# Interface changes in a nanobody against PHIKZ186

The starting design was a 122-residue nanobody (VHH) modelled against the β-strands of its target, PHIKZ186. All structures and binding outcomes here were computed, with no measured affinities behind them.

Target: MSIETTKKFIETHNLNEKVSMSDAGVFEIPDGLFEEVVLQPAGVTAEQYAQVHEGAGQLAAAVSYVFAEKAAPYMKENESIAELGYSYNAGGATVSGIIDRSGALVTVVDTKYKSSAMTDVVESVASFFEDVNS

Starting nanobody: QVQLVESGGGSVQAGGSLRLSCAASGSGLRFNIMGWYRQAPGKQRELVAAINSGGGTNYADFVKGRFTISRDNAKNTVYLQMNSLKPEDTAVYYCKAYVSPRGSIGVFKSYWGQGTQVTVSS

This is the structural model for those sequences.
Amino acid sequence: MSIETTKKFIETHNLNEKVSMSDAGVFEIPDGLFEEVVLQPAGVTAEQYAQVHEGAGQLAAAVSYVFAEKAAPYMKENESIAELGYSYNAGGATVSGIIDRSGALVTVVDTKYKSSAMTDVVESVASFFEDVNS
Amino acid sequence: QVQLVESGGGSVQAGGSLRLSCAASGSGLRFNIMGWYRQAPGKQRELVAAINSGGGTNYADFVKGRFTISRDNAKNTVYLQMNSLKPEDTAVYYCKAYVSPRGSIGVFKSYWGQGTQVTVSS
Repeated sequence: MSIETTKKFIETHNLNEKVSMSDAGVFEIPDGLFEEVVLQPAGVTAEQYAQVHEGAGQLAAAVSYVFAEKAAPYMKENESIAELGYSYNAGGATVSGIIDRSGALVTVVDTKYKSSAMTDVVESVASFFEDVNS
Repeated sequence: QVQLVESGGGSVQAGGSLRLSCAASGSGLRFNIMGWYRQAPGKQRELVAAINSGGGTNYADFVKGRFTISRDNAKNTVYLQMNSLKPEDTAVYYCKAYVSPRGSIGVFKSYWGQGTQVTVSS
């Protein structure tokens, strides 16, 4: 999956409006986002989840992209913050990420969420951080 | 106050195995991500493996299935099973934990252990 596919996914699901970086540095992901974006459209329960792996990988990549995009200005304004992170529940699994001031993103996910979309996100997001330390 | 105590390092011949442990302590904290980094002489510290509270993982490419990270959430302890060790794996291995206060999500503070030496002889 290319980074443009991830950007289109973000737009389609209004993820920039649904997730946010608070003034305290908390990346706020609404409860039930995985259910809304992945499970409900596929018509499955969390137990039937195997049929929706593609959607789960797309959401994980998209959330990681938006996280990095919002983390960069937060870190620019808060010079003492060395790292930021997030976690959310995705159908009984946990999706997590951490990013440093250089934009080096490490995602910590179940194998079923690993995807070329996530790889593209990890390789792309450092560009948000070009001015964070200047 | 967070404390990380590593154990299980040592010397082994190439092809051998070691199991590293890191016990984390601290009340009122959620240990979101725990993991292992390593630093060989003259090199920068690099990620080896990380695991989150739900069992999701990240392995560095050089691991290539030789190492397995696991955790015991009840004990706040992370383990690194290291098989098929190579001389290139010789390094100080550091435990790292990313924590937040209970009831807080998305703001991580991180803590390092003191490190444990792993030496692999050819």

Residues are numbered sequentially along each chain, without an antibody numbering scheme. In the nanobody's CDR2, N52 hydrogen-bonded to target S96 and the backbone of T94 and V108. Binder T57 paired backbone to backbone with target V109, while binder N58 bonded to the backbone of target T107 and lay against V106 and V108. I33 in CDR1 rested on target S96 and V108, and framework L47 on target V106.

In CDR3, K96 formed a salt bridge and S110 a hydrogen bond with target E83. Binder Y98 covered target E83 and I98, and binder F108 lay over target G85, Y86 and I98. Binder G106 made a backbone hydrogen bond with target G85, and binder V107 met target G25.

## 1. N52I/G56K/S104G

With N52I/G56K/S104G, predicted binding was far weaker than for the starting design, and no reliable binding mode emerged. Isoleucine cannot make asparagine's side-chain hydrogen bonds, so it probably broke the network around target T94, S96 and V108. Lysine may also have crowded target V108 to D110, which binder G56 had only brushed.

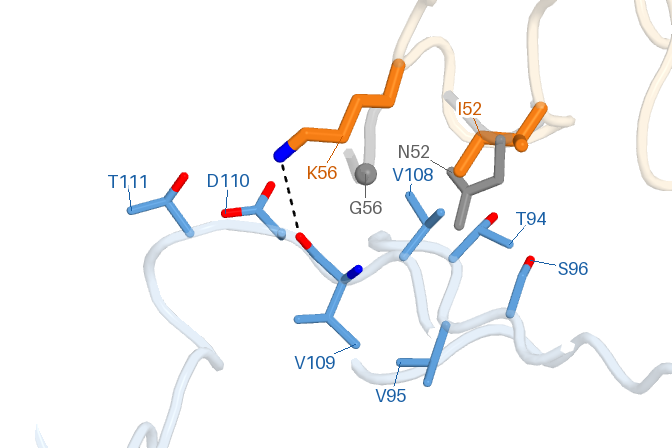
N52I and G56K beside target T94 to S96 and V108 to T111, with old side chains gray, new ones orange and target residues blue. These views use one predicted model apiece and draw its polar contacts as dashes; the text follows the consensus of the predictions, so the two can differ.

## 2. G54S/T57M/G106H

G54S/T57M/G106H ranked worse than the start. In CDR2, S54 gained packing against target A93 and T94 and a hydrogen bond to the T94 backbone, while binder M57 kept the backbone pairing with target V109. In CDR3, histidine leaned on target V26 but gave up the bond to G85. Binder N52 and N58 also lost some packing, and these losses apparently outweighed the gains.

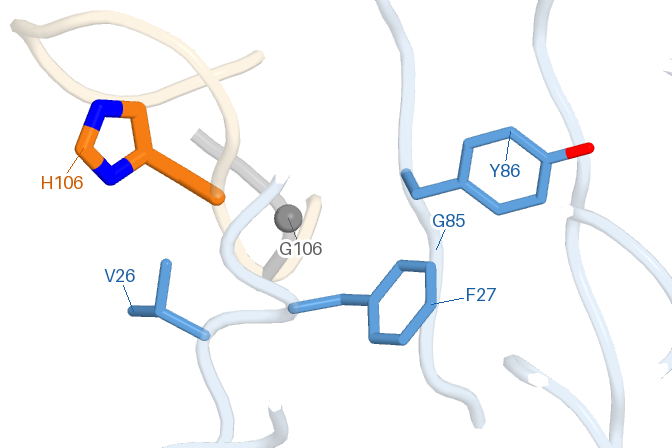
G106H near target V26, F27, G85 and Y86.

## 3. G54R/G56A/V107A

G54R/G56A/V107A lowered predicted affinity sharply from the start, leaving the nanobody's placement uncertain. The two CDR2 glycines had skimmed target T94 and V108 to D110, where arginine or even alanine may have fitted poorly. In CDR3, alanine offered less surface than valine to target G25. Any of these changes could have contributed.

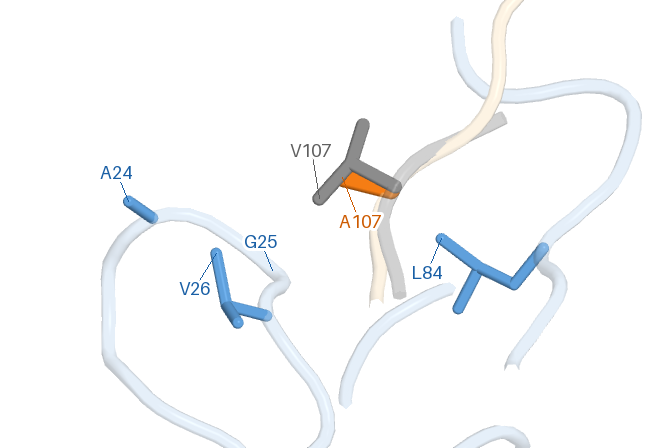
V107A with target A24, G25, V26 and L84.

## 4. G103D/S104G/F108W

G103D/S104G/F108W, all in CDR3, raised predicted affinity and became the best design so far. Tryptophan kept phenylalanine's contacts with target G85, Y86 and I98 and extended to S87. A strand glycine such as target G85 leaves room for a broad, flat ring, which may explain the gain.

Binder D103 made no lasting contact and G104 only grazed target V26, but either could have reshaped the loop. Binder V107 gained packing against target I81, and the backbone bond between binder G106 and target G85 was lost.

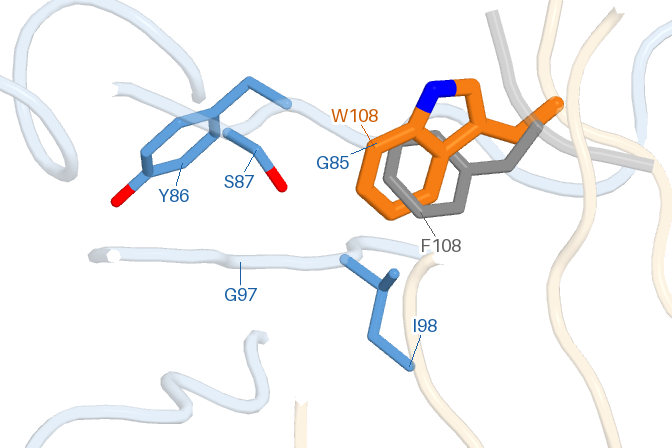
F108W with target G85, Y86, S87, G97 and I98.

## 5. I51L/G104L/G106N

Adding I51L/G104L/G106N to design 4 weakened predicted binding. Position 51 in CDR2 stayed in marginal contact with target V108. In CDR3, N106 settled against target V26, which binder L104 no longer reliably reached. Binder V107 lost its packing with target G25, I81 and L84, suggesting that replacing the two glycines disturbed the loop.

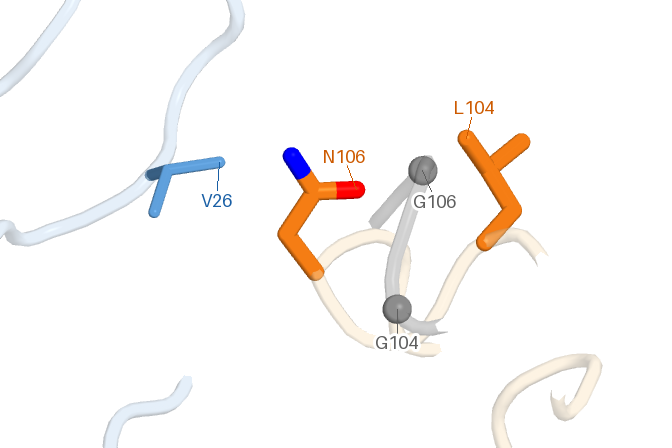
G106N and G104L near target V26, with the old binder laid onto the new pose.

## 6. L29F/Y98W/K109Y

L29F/Y98W/K109Y ranked better than design 4 and was carried forward. In CDR3, W98 stayed against target I98 and added a hydrogen bond to target E83, whose carboxylate suits an indole NH. That bond may have helped, although binder V107 lost its contact with target I81. Positions 29 in CDR1 and 109 in CDR3 had no persistent target contact before or after, so any effect of theirs was presumably indirect.

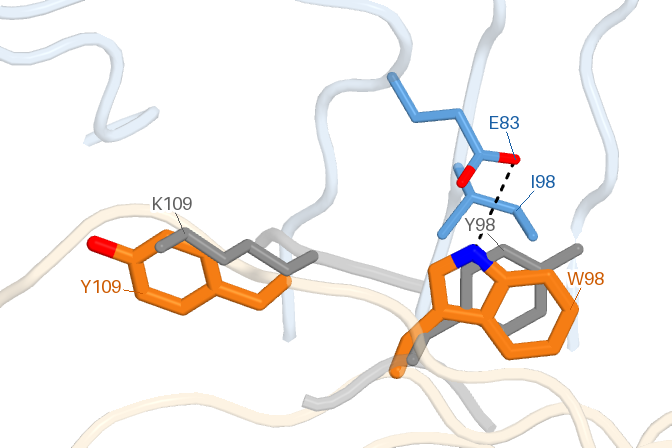
Y98W and K109Y with target E83 and I98.

## 7. G106Y/V107R/W108F

With G106Y/V107R/W108F in CDR3, predicted affinity fell below that of design 6. Despite their size, tyrosine still only grazed target V26 and arginine met target G25 as valine had. Phenylalanine held on to target G85 and Y86 but lost S87 and I98, making the smaller ring a plausible cause.

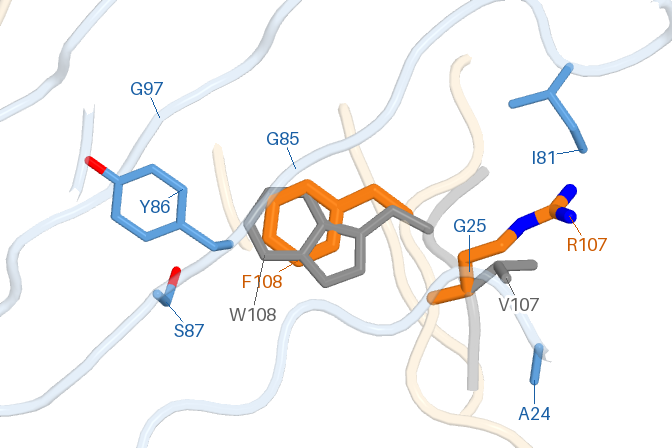
W108F and V107R near target A24, G25, I81 and G85 to S87.

## 8. I33S/N58G/G106S

I33S/N58G/G106S ranked far worse than design 6, and no dependable complex was predicted. Serine in CDR1 removed the hydrophobic bulk that had covered target S96 and V108. Glycine in CDR2 removed an asparagine that had lain against target V106 and V108 and bonded to the T107 backbone. Together they probably stripped too much from these strands, though the CDR3 serine near target V26 may also have mattered.

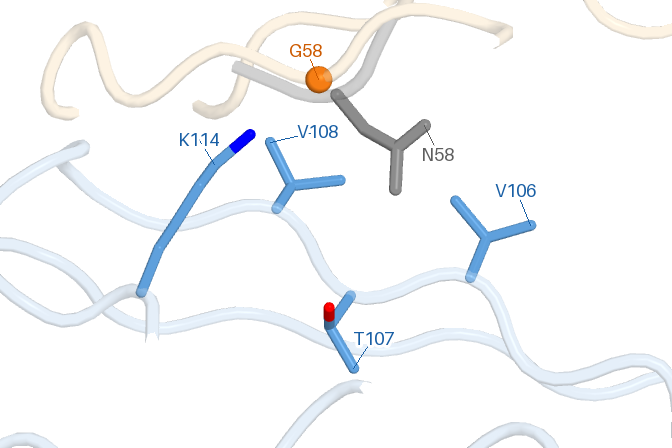
N58G with target V106, T107, V108 and K114, the variant laid onto the earlier design's pose.

## 9. W98Y/P101R/I105P

For W98Y/P101R/I105P, predicted binding was stronger than for design 6, making this the best design so far. The restored CDR3 tyrosine kept both the hydrogen bond to target E83 and the packing against target I98, so tryptophan was not required for either.

Binder R101 had no stable target contact, and P105 touched target V26 more lightly than isoleucine had. Binder V107 moved from target G25 to A24, and binder W108 lost target S87. These contacts did not explain the gain, although relocating a proline may have favored a useful loop shape.

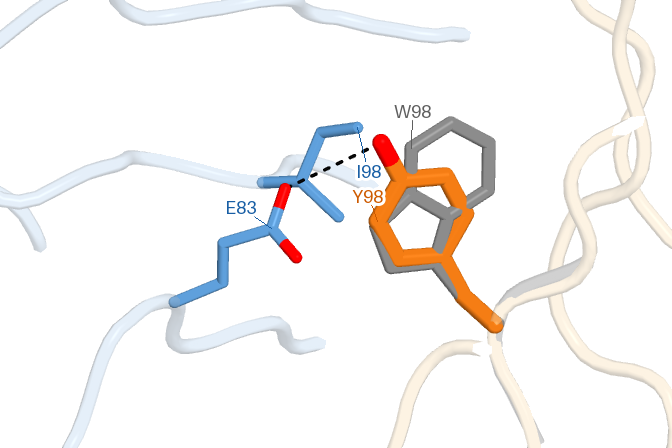
W98Y beside target E83 and I98.

## 10. N52Y/G56E/T57R

N52Y/G56E/T57R, all in CDR2, sent predicted affinity far below that of design 9, with no trustworthy docking arrangement. Tyrosine was probably too large for asparagine's place among target T94, S96 and V108, and glutamate would have brought negative charge near target D110. Binder T57 had bonded to target V109 and K114 through its backbone, so arginine's role was less clear.

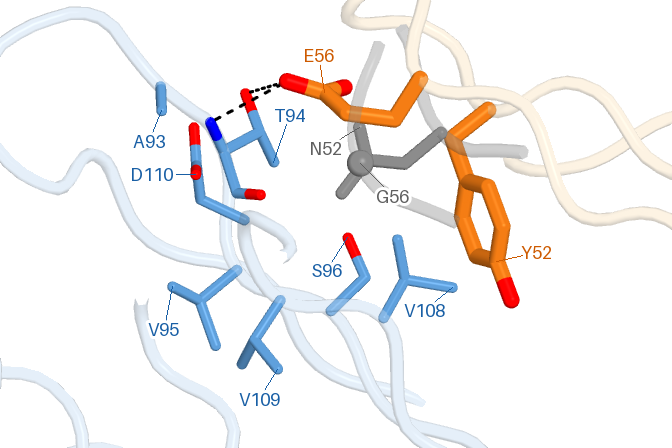
N52Y and G56E with target A93 to S96 and V108 to D110.

## 11. S53L/G56S/V107Y

S53L/G56S/V107Y gave much weaker predicted binding than design 9. In CDR2, S56 bonded to the backbone of target T94 and D110 and pressed against V108 and V109, but binder T57 lost its backbone pairing with target V109. The new bonds may therefore have come at the cost of strand alignment. Binder L53 also lost serine's light contact with target T94, while Y107 in CDR3 met target G25 instead of A24.

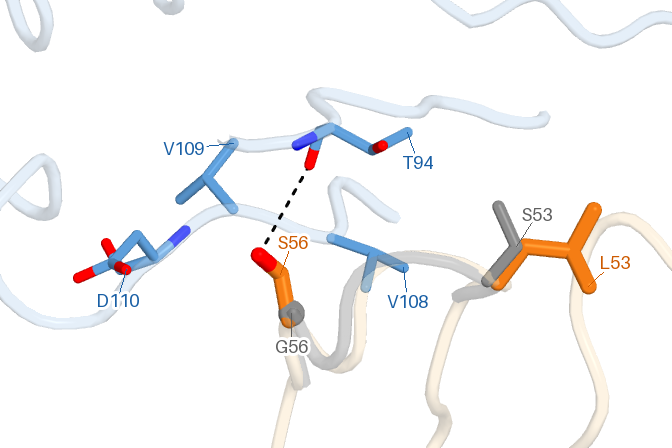
G56S and S53L near target T94, V108, V109 and D110.

## 12. N58Y/V107A/W108F

N58Y/V107A/W108F ranked far worse than design 9 and could not be placed reliably on the target. In CDR2, the much longer tyrosine probably could not reproduce asparagine's bond to the backbone of target T107. Both CDR3 changes shrank side chains that had rested on the target, at A24 and around G85, so both loops may have lost support.

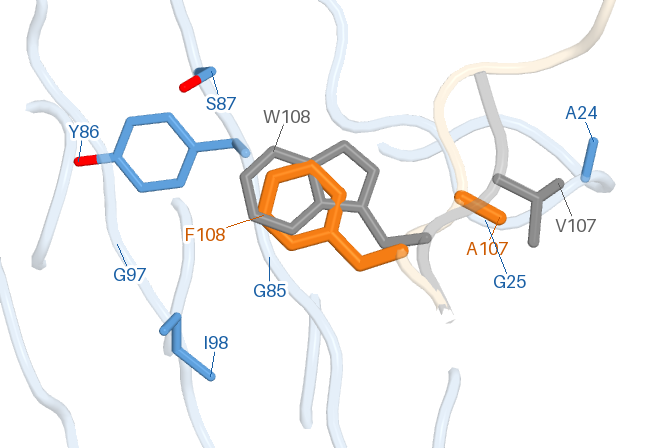
W108F and V107A with target A24, G25, G85 to S87 and I98.

## 13. N32L/R101P/W108F

With N32L/R101P/W108F, predicted affinity was much lower than for design 9, and the contacts offered little explanation. Phenylalanine touched the same target residues as tryptophan, namely G85, Y86 and I98. Positions 32 in CDR1 and 101 in CDR3 made no sustained contact in either design. A smaller ring or altered loop shape, with prolines now at both 101 and 105, could have been responsible.

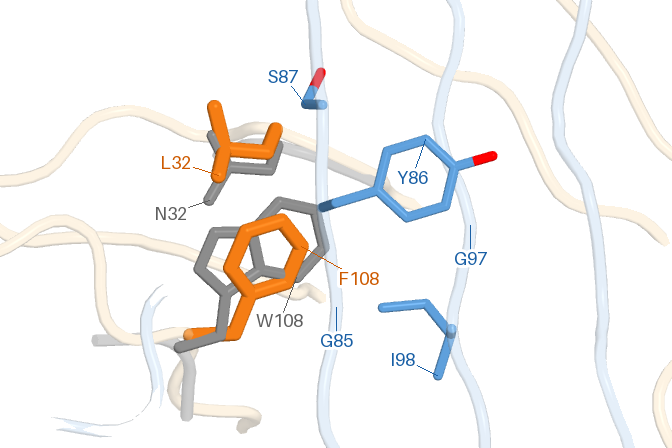
W108F and N32L with target G85, Y86, S87, G97 and I98.

## 14. N58D/Y98T/G106R

After N58D/Y98T/G106R, predicted affinity fell steeply from design 9 and the nanobody shifted on the target. Position 58 in CDR2 left target V106 and T107 for S22 to A24, where aspartate hydrogen-bonded to S22 but sat near the like-charged D23. In CDR3, threonine lost tyrosine's hold on target E83 and I98. Binder R106 formed a salt bridge with target E83, which apparently did not compensate.

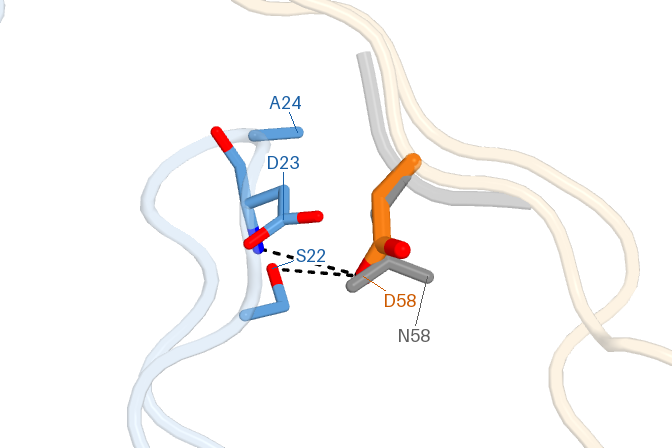
N58D near target S22, D23 and A24, with the old binder laid onto the new pose.

## 15. N52G/N58Y/W108G

N52G/N58Y/W108G left predicted binding far weaker than for design 9, with no well-defined binding mode. It replaced both CDR2 asparagines that had bonded to the target's backbone and removed the CDR3 ring over target G85, Y86 and I98. The combined loss was the likely cause, but the individual costs could not be separated.

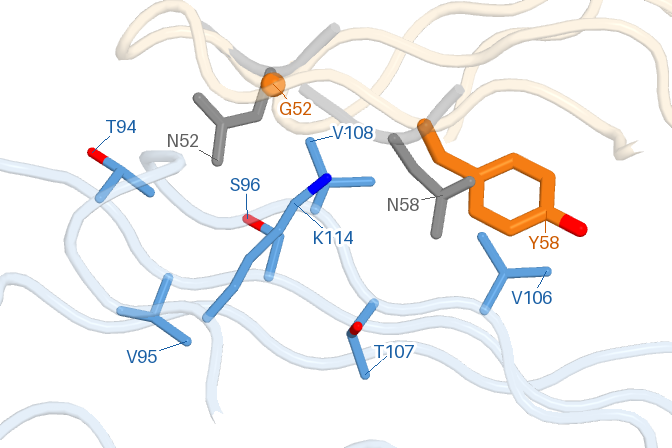
N52G and N58Y with target T94 to S96, V106 to V108 and K114.

## The final design

Design 9 was the best overall and ranked far better than the start, with a confidently predicted interface. It carried L29F/P101R/G103D/S104G/I105P/F108W/K109Y.

Final nanobody: QVQLVESGGGSVQAGGSLRLSCAASGSGFRFNIMGWYRQAPGKQRELVAAINSGGGTNYADFVKGRFTISRDNAKNTVYLQMNSLKPEDTAVYYCKAYVSRRDGPGVWYSYWGQGTQVTVSS

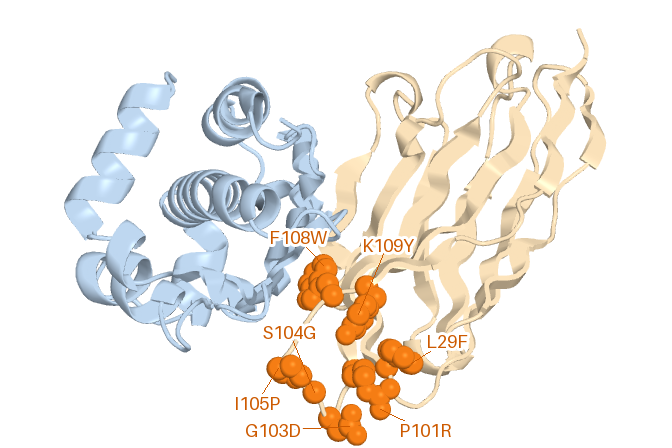
The whole final complex, with the target pale blue, the binder pale orange and side chains that differ from the start as orange spheres.

## What this target wants

Every design combined several changes, so preferences at single positions remain inferences. In CDR2, the predictions favored compact, hydrogen-bonding asparagines at 52 and 58, glycine at 56, and backbone pairing between 57 and target V109. Every design that replaced binder N52, G56 or N58 ranked far worse. The hydrophobic binder residues I33 and L47 covered target V108 and V106 alongside them.

In CDR3, the predictions favored tryptophan at 108 over target G85, Y86 and I98, and an aromatic hydrogen-bond donor, tyrosine or tryptophan, at 98 beside target E83. Binder K96 and S110 also engaged that glutamate but were never varied. Designs that replaced binder G106 or V107 always ranked worse, whereas each improvement included changes at peripheral CDR3 positions. Overall, the predictions favored tuning that loop around its aromatic residues, without shrinking the ring at 108 or trading CDR2's existing hydrogen bonds for new contacts.